Designing a nanobody against a Chitiniphilus nucleotidyltransferase domain-containing protein

The target was a nucleotidyltransferase domain-containing protein from Chitiniphilus, or possibly one domain of it. Its site was a helical surface mixing hydrophobic, polar and charged side chains.

Target sequence: MSMEISNTWRRNELKVKLESLSDRGYQERVWVEGIMPHGVVHDDFDLAVHFIFDDTDLADDIQSCIGEFLFNQYEVDCVALVVKSIDVVFDRYGINRSDGFYIKTPEWDDVVFYAGKALSKLNELDEK

Starting nanobody (VHH): EVQLVESGGGLVQAGGSLRLSCVASGITIGSIGLAWYRQPPGNERDWVATIIGSKITYADSVKGRFTVSRDNAKNTLYLQMNSLEPEDTATYYCWDITNDIWGQGTLVTVSS

Here is the predicted structure of the unmutated complex.
């Protein structure tokens, strides 16, 4: 069976969020120091949070994303680790801290690592 | 070096039960995401179950028959398989999602 998705724009948005979550230099420069990339009006951690927890079913029912913007269970498992790693940070520190606070926590290492792994898996499967 | 070693496979009659083990070394299993997959003879690898933190999810084909559990003291992931059917025949693998490491697999054969 061929892998197909119905929402390539949402898939691209997920990849952008995973890229930013996996890049500490970007987080420091953009989220903390407010130095936006060319053509970007604003970016921060809160946009990734809204995408994951509010705008999509990634946090509530990630299985339902297969066929929409995830190809298969391998991608689901990788992205679910990202979601869990963010939950761990929020469970420990609450949801009302600055971006600079979150990225300095020990638990943030897992967010960065898992986001990078998930992005690699999505890119791998896009090349097939 | 992270290694996963599955065991507990074998030949069992339809309706029977088996418990598979996946022993981890080089990592602490309580801190990583893990999954069970299976590969039926001549077929692609199929998802069975995933455990991330305290959340366990199952493929529809095994819900109610298979149970995942973890023993942190033994650094071992388990798959309890009940009410086995011939279509459950496969090589079963555990997958360390965190490090992208697979075990070698253990063969389960369910005879009718």
């Amino acid at each position: 069976m061929s892998m197909e998705i119905s929402n390539t724009w949402r898939r691209n948005e997920l990849k952008v969020k995973l890229e930013s979550l996996s890049d500490r230099g970007y987080q420091e420069r953009v989220w903390v120091e407010g130095i936006m990339p060319h053509g970007v009006v604003h970016d921060d951690f809160d946009l990734a949070v809204h995408f994951i927890f509010d705008d999509t079913d990634l946090a509530d029912d990630i299985q339902s994303c297969i066929g929409e913007f995830l190809f298969n269970q391998y991608e689901v498992d990788c992205v679910a680790l990202v979601v869990k790693s963010i939950d761990v940070v929020f469970d420990r520190y609450g949801i009302n801290r600055s971006d600079g606070f979150y990225i300095k926590t020990p638990e943030w290492d897992d967010v960065v690592f898992y986001a990078g792994k998930a992005l690699s898996k999505l890119n791998e499967l896009d090349e097939k | 070096e992270v290694q996963l070693v599955e065991s507990g496979g074998g030949l069992v009659q339809a309706g029977g039960s088996l418990r598979l083990s996946c022993v981890a070394s080089g990592i602490t299993i309580g801190s990583i995401g893990l999954a069970w997959y299976r590969q039926p003879p001549g077929n692609e690898r199929d998802w069975v179950a995933t455990i991330i933190g305290s959340k366990i999810t199952y493929a529809d084909s095994v819900k109610g028959r298979f149970t995942v559990s973890r023993d942190n003291a033994k650094n071992t992931l388990y798959l309890q398989m009940n009410s086995l059917e011939p279509e459950d025949t496969a090589t079963y693998y555990c997958w360390d999602i965190t490090n992208d490491i697979w075990g070698q697999g253990t063969l389960v054969t369910v005879s009718s």

All structures and effects on binding described here came from computational prediction, and none from a laboratory experiment. Residues are numbered sequentially along each chain, without an antibody numbering scheme.

In the starting design, the binder's Y37, W95 and W102 gathered around target Y74, while its W47 lay against target Q63 and Q73. Binder Y37 and T50 hydrogen-bonded to target D77. In the binder's loops, I52 of CDR2 covered target A80, L81 and K84, I97 of CDR3 met target D77, C78 and L81, and its neighbor T98 rested on target Y114.

1. The G33A and A35I variant was built from the starting design and was predicted to be a far weaker binder. These small CDR1 residues had only grazed target L81 and D77, respectively. Enlarging them left no reliable model of the complex, perhaps through crowding, though neither edit could be blamed alone.

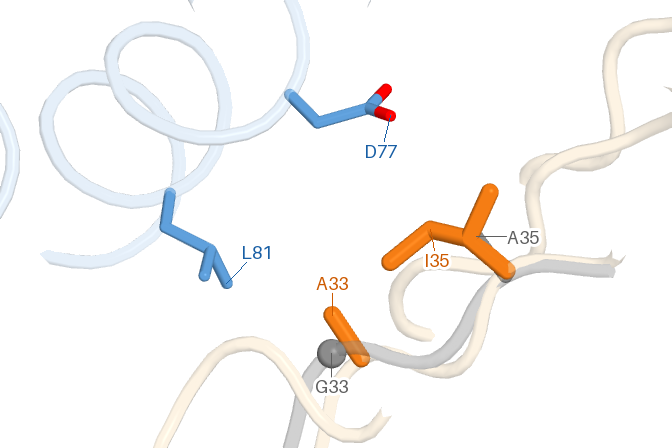
G33A and A35I near target D77 and L81, with old side chains gray, new ones orange and target residues blue. Here and below, any dashes link polar atoms that lie close in one sampled model; the text goes by what most predictions agree on, which may be fewer bonds.

2. The predicted effect of T98F with N99L was stronger binding. In CDR3, threonine had reached only target Y114, whereas phenylalanine also met F113 and K117, plausibly because its ring suited two aromatic neighbors and a lysine's hydrocarbon stem. Binder D100 gained salt bridges to target K117 and K121, while binder Y37 lost its hydrogen bond to target D77. Binder position 99 made no lasting contact before or after, but an indirect contribution remained possible. Both edits were carried forward in the new running best.

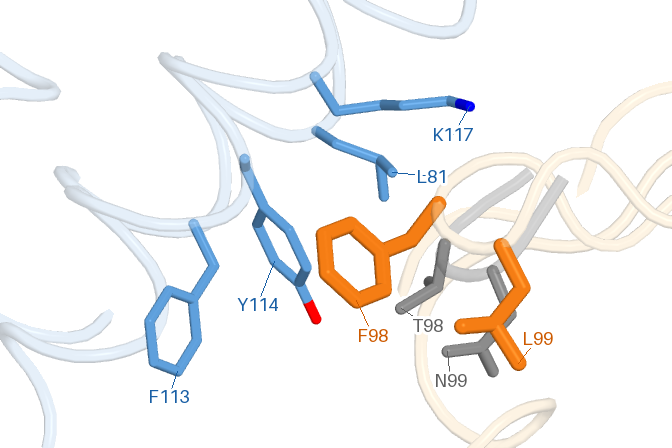
T98F and N99L with target L81, F113, Y114 and K117.

3. Predicted binding strength for the T57D and F98T variant was lower than for the running best. Restoring threonine gave up target F113 and K117, and binder D100 also let go of K117, although binder Y37 regained its hydrogen bond. Position 57 in CDR2 had no consistent contact either way, so the missing ring was the likelier cause.

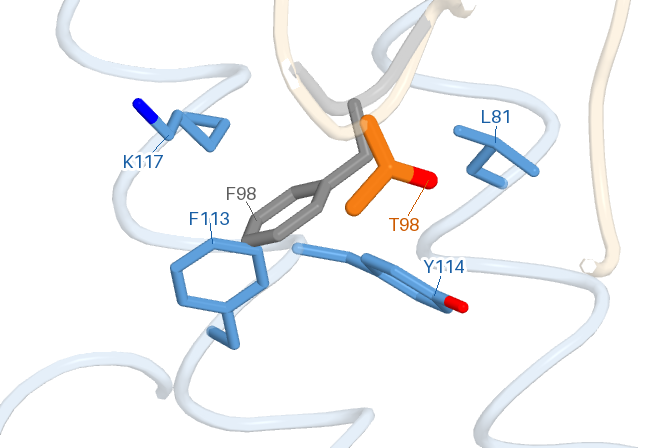
F98T with target L81, F113, Y114 and K117.

4. Versus the running best, G33S was predicted to bind far worse. Serine pressed against target L81, which glycine had only brushed, and binder D100 lost its salt bridge to target K117. Even a small side chain here may have disturbed how the loops sat, so added contact need not mean a better fit.

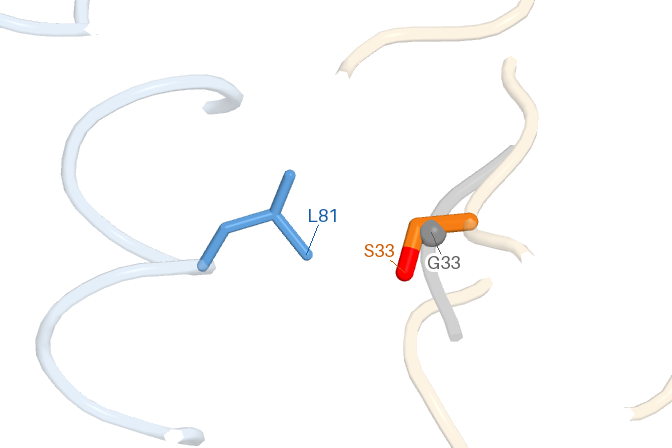
G33S beside target L81.

5. Built from the running best, the F98Y variant was computed to be a much weaker binder. Tyrosine kept target F113 and Y114, but both it and binder D100 lost touch with target K117. The only chemical addition was a hydroxyl, suggesting that extra length or polarity at the ring's tip suited this patch poorly.

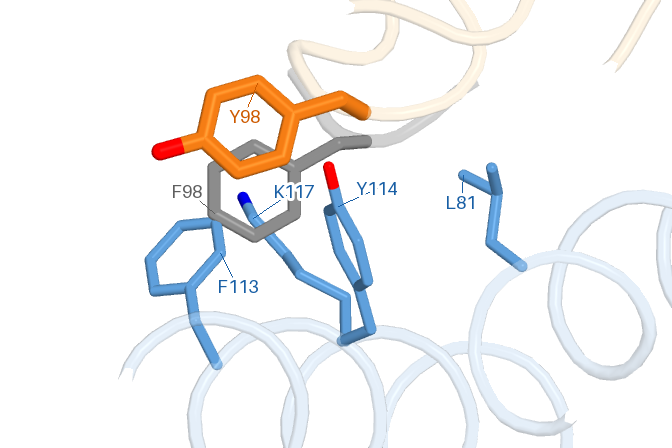
F98Y with target L81, F113, Y114 and K117.

6. The expected effect of T50R was much weaker binding. The CDR2 threonine had hydrogen-bonded to target D77. Arginine instead formed a salt bridge with it, touched target A80 and hydrogen-bonded to target Q63, and binder Y37 recovered its bond to D77. These apparently favorable contacts did not explain the result; accommodating a long, charged side chain may have cost more than they returned.

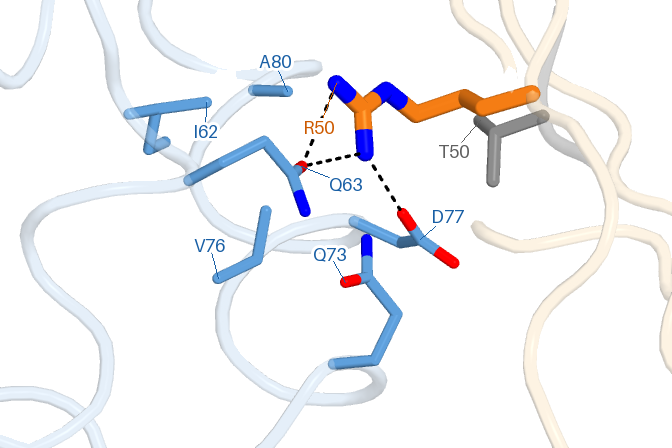
T50R with target Q63, Q73, D77 and A80.

7. Modelled binding strength for the T50V and F98Y variant was far below that of the running best, and the binder could not be placed with confidence. Valine resembles threonine in shape but lacks the hydroxyl to bond with target D77. Since F98Y had already done badly alone, valine's own effect remained unknown.

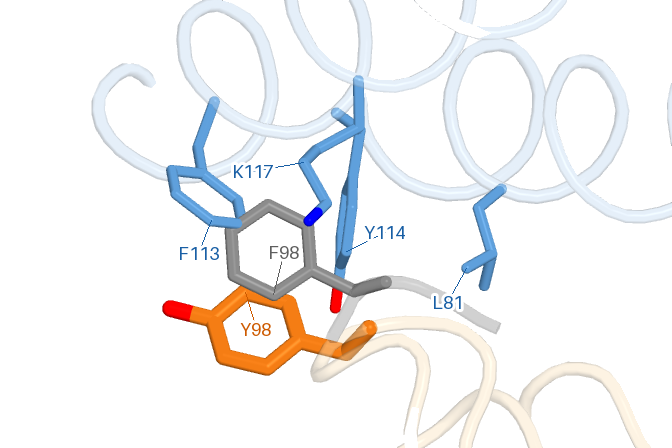
F98Y beside target L81, F113, Y114 and K117.

8. Versus the running best, T57S with F98Y was predicted to bind much worse. Binder position 57 again made no stable contact, and binder positions 98 and 100 again lost target K117. This repeated the pattern of F98Y alone, and serine offered no evident rescue.

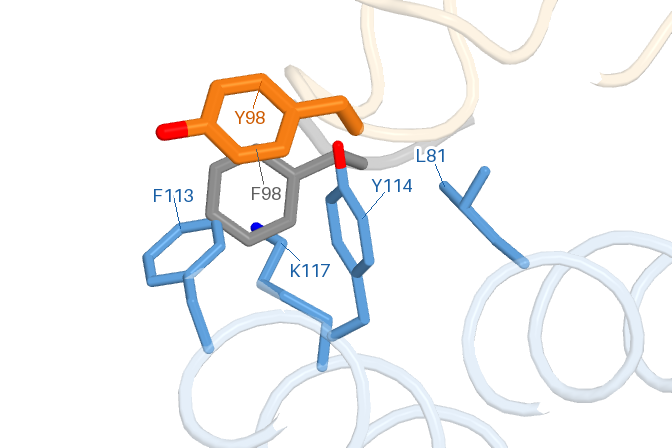
F98Y among target L81, F113, Y114 and K117.

9. The D100Q variant, built from the running best, was predicted to be the stronger binder. The CDR3 aspartate had formed salt bridges with target K117 and K121, but also sat near the negatively charged target E124. Neutral glutamine still lay against K117 and hydrogen-bonded to K121. Relief of charge repulsion probably outweighed the lost salt bridges and a lost contact between binder W95 and target D77. D100Q joined the running best.

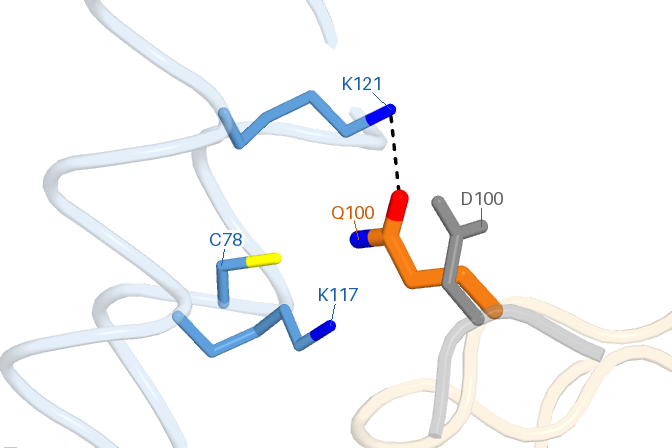
D100Q with target C78, K117 and K121.

10. The computed effect of G33A with I52Y was weaker binding. The nanobody adopted a different pose: its residue 52 left target A80, L81 and K84 for V16, Y26, V40 and D43, hydrogen-bonding to Y26 and D43, while its A33 skimmed target V16. The larger side chains may have fitted the original site poorly, but their effects could not be separated.

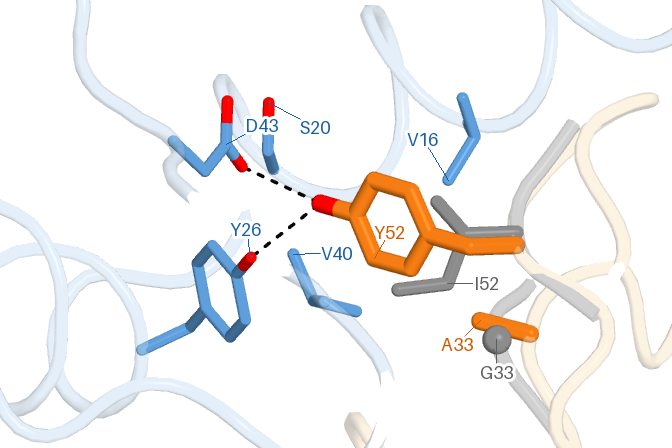
I52Y and G33A with target V16, Y26, V40 and D43, the old binder laid onto the new pose.

11. Predicted binding strength for the F98W and Q100G variant was far lower than for the running best. No dependable pose emerged. Tryptophan may have been too bulky for the patch at target F113 and Y114, while glycine removed the side chain that had met target K117 and K121 and could have loosened CDR3.

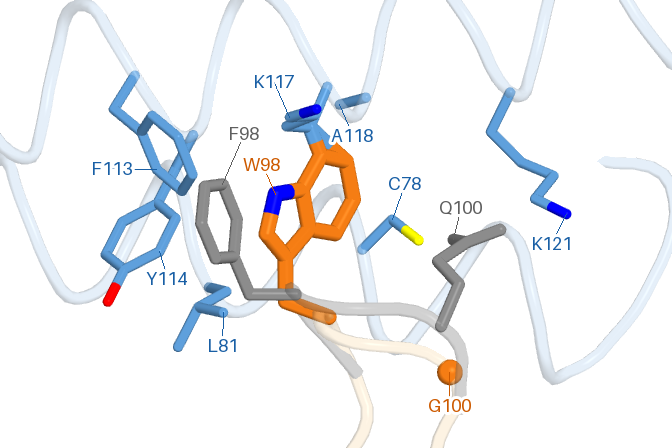
F98W and Q100G with target F113, Y114, K117 and K121.

12. Versus the running best, G33M with F98Q was expected to bind far worse. The complex was too uncertain to show new contacts. Methionine added bulk near target L81, and glutamine replaced the ring on target F113 and Y114 with a flexible polar chain; either could have been responsible.

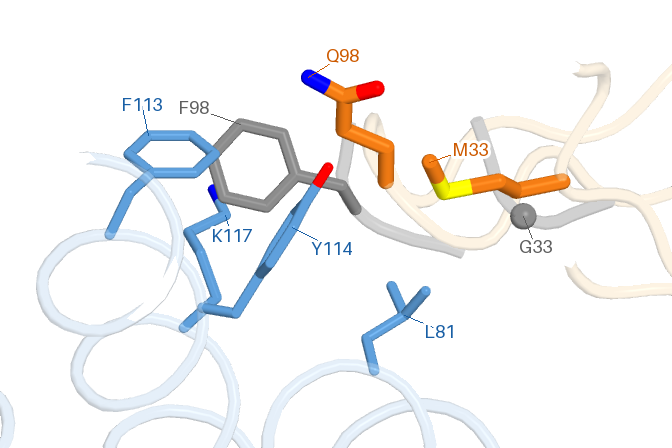
F98Q and G33M with target L81, F113, Y114 and K117.

13. The G33L and I97L variant was built from the running best and modelled as a far weaker binder. It had no trustworthy pose. Leucine branches differently from isoleucine and might have spoiled the fit against target D77, C78 and L81, but losing binder G33 could have been enough by itself.

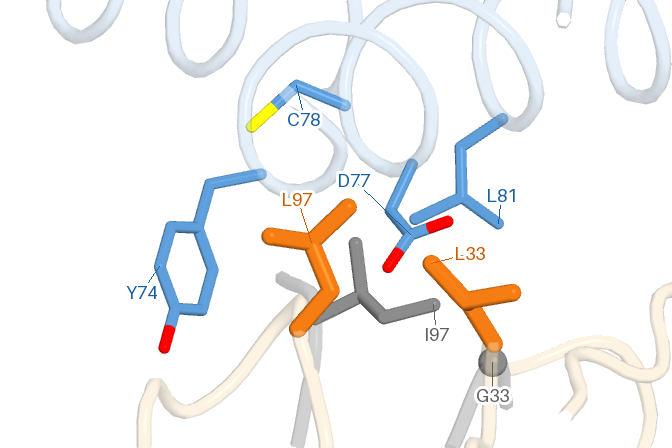
I97L and G33L with target Y74, D77, C78 and L81.

14. The predicted effect of G53Y was much weaker binding. This CDR2 glycine had scarcely reached target K84, whereas tyrosine leaned on both K84 and V88. The added contacts did not account for the decline; the loop may have needed the backbone freedom of glycine.

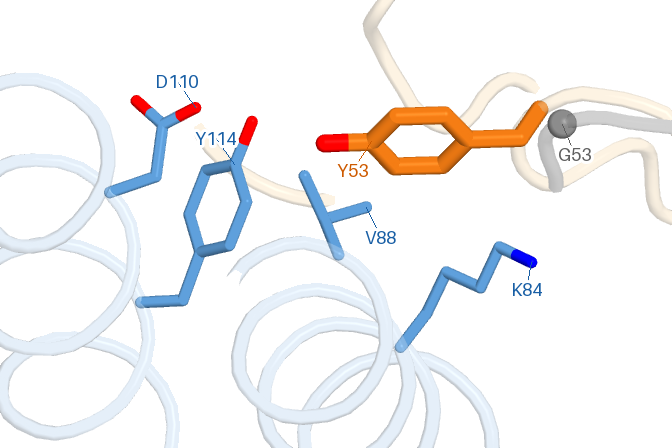
G53Y with target K84, V88, D110 and Y114.

15. Computed binding strength for the G33Y and I52H variant fell far short of the running best, with no convincing placement on the target. Tyrosine put a large ring at the sensitive CDR1 position, and histidine brought polarity where isoleucine had covered target A80, L81 and K84. Their separate costs were unknown.

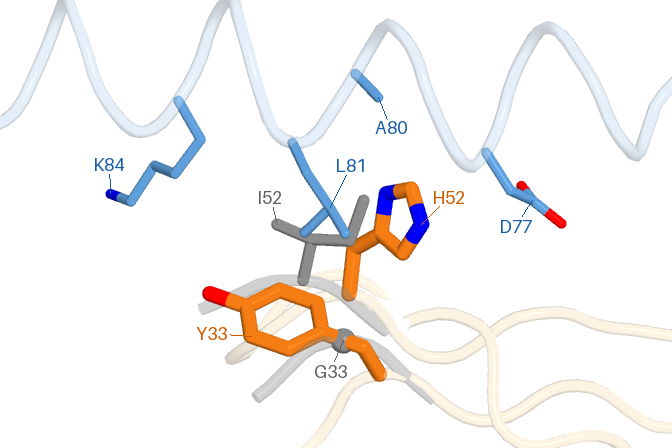
I52H and G33Y with target D77, A80, L81 and K84.

16. Versus the running best, Q100H was predicted to bind far worse. Histidine touched target C78, K117 and K121 but lacked glutamine's hydrogen bond to K121. A flexible amide seemingly served that lysine better than a rigid ring did.

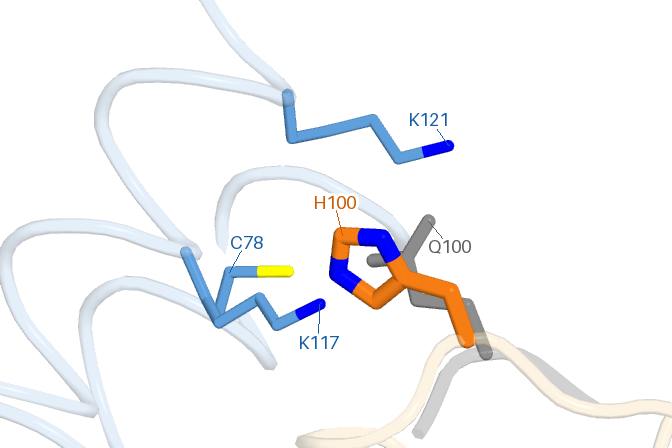
Q100H with target C78, K117 and K121.

The overall best was variant 9, which carried T98F, N99L and D100Q and was predicted to bind far better than the starting design, with a confidently modelled interface.

Final sequence: EVQLVESGGGLVQAGGSLRLSCVASGITIGSIGLAWYRQPPGNERDWVATIIGSKITYADSVKGRFTVSRDNAKNTLYLQMNSLEPEDTATYYCWDIFLQIWGQGTLVTVSS

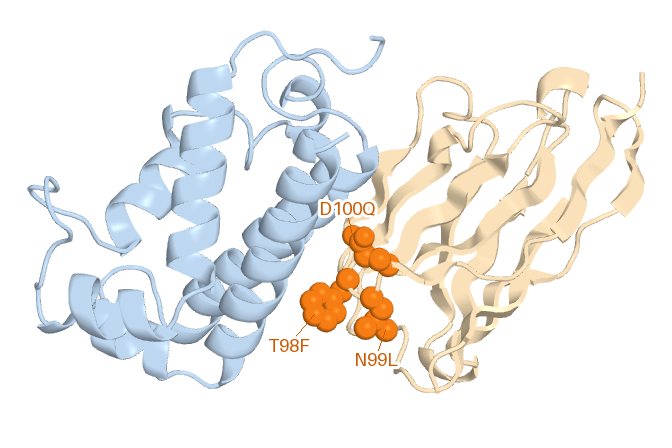
The whole final complex, with the target pale blue, the binder pale orange and the side chains from T98F, N99L and D100Q as orange spheres.

For this target, the predictions favored phenylalanine at binder position 98, against target F113, Y114 and K117, and a neutral, hydrogen-bonding glutamine at position 100, facing target K121 near E124. They also favored keeping glycine at binder positions 33 and 53 and a compact threonine at 50 to bond with target D77. The binder's aliphatic I52 and I97 around target L81 were retained, though never edited alone. Its aromatic Y37, W95 and W102 on target Y74, and W47 on target Q73, completed the interface but went untested.

The edits to avoid, by these predictions, were added side chains at the two glycines, arginine at 50, tyrosine at 98 and histidine at 100. Several of these made new contacts, so the fit of a side chain appeared to matter more than how much of the target it touched.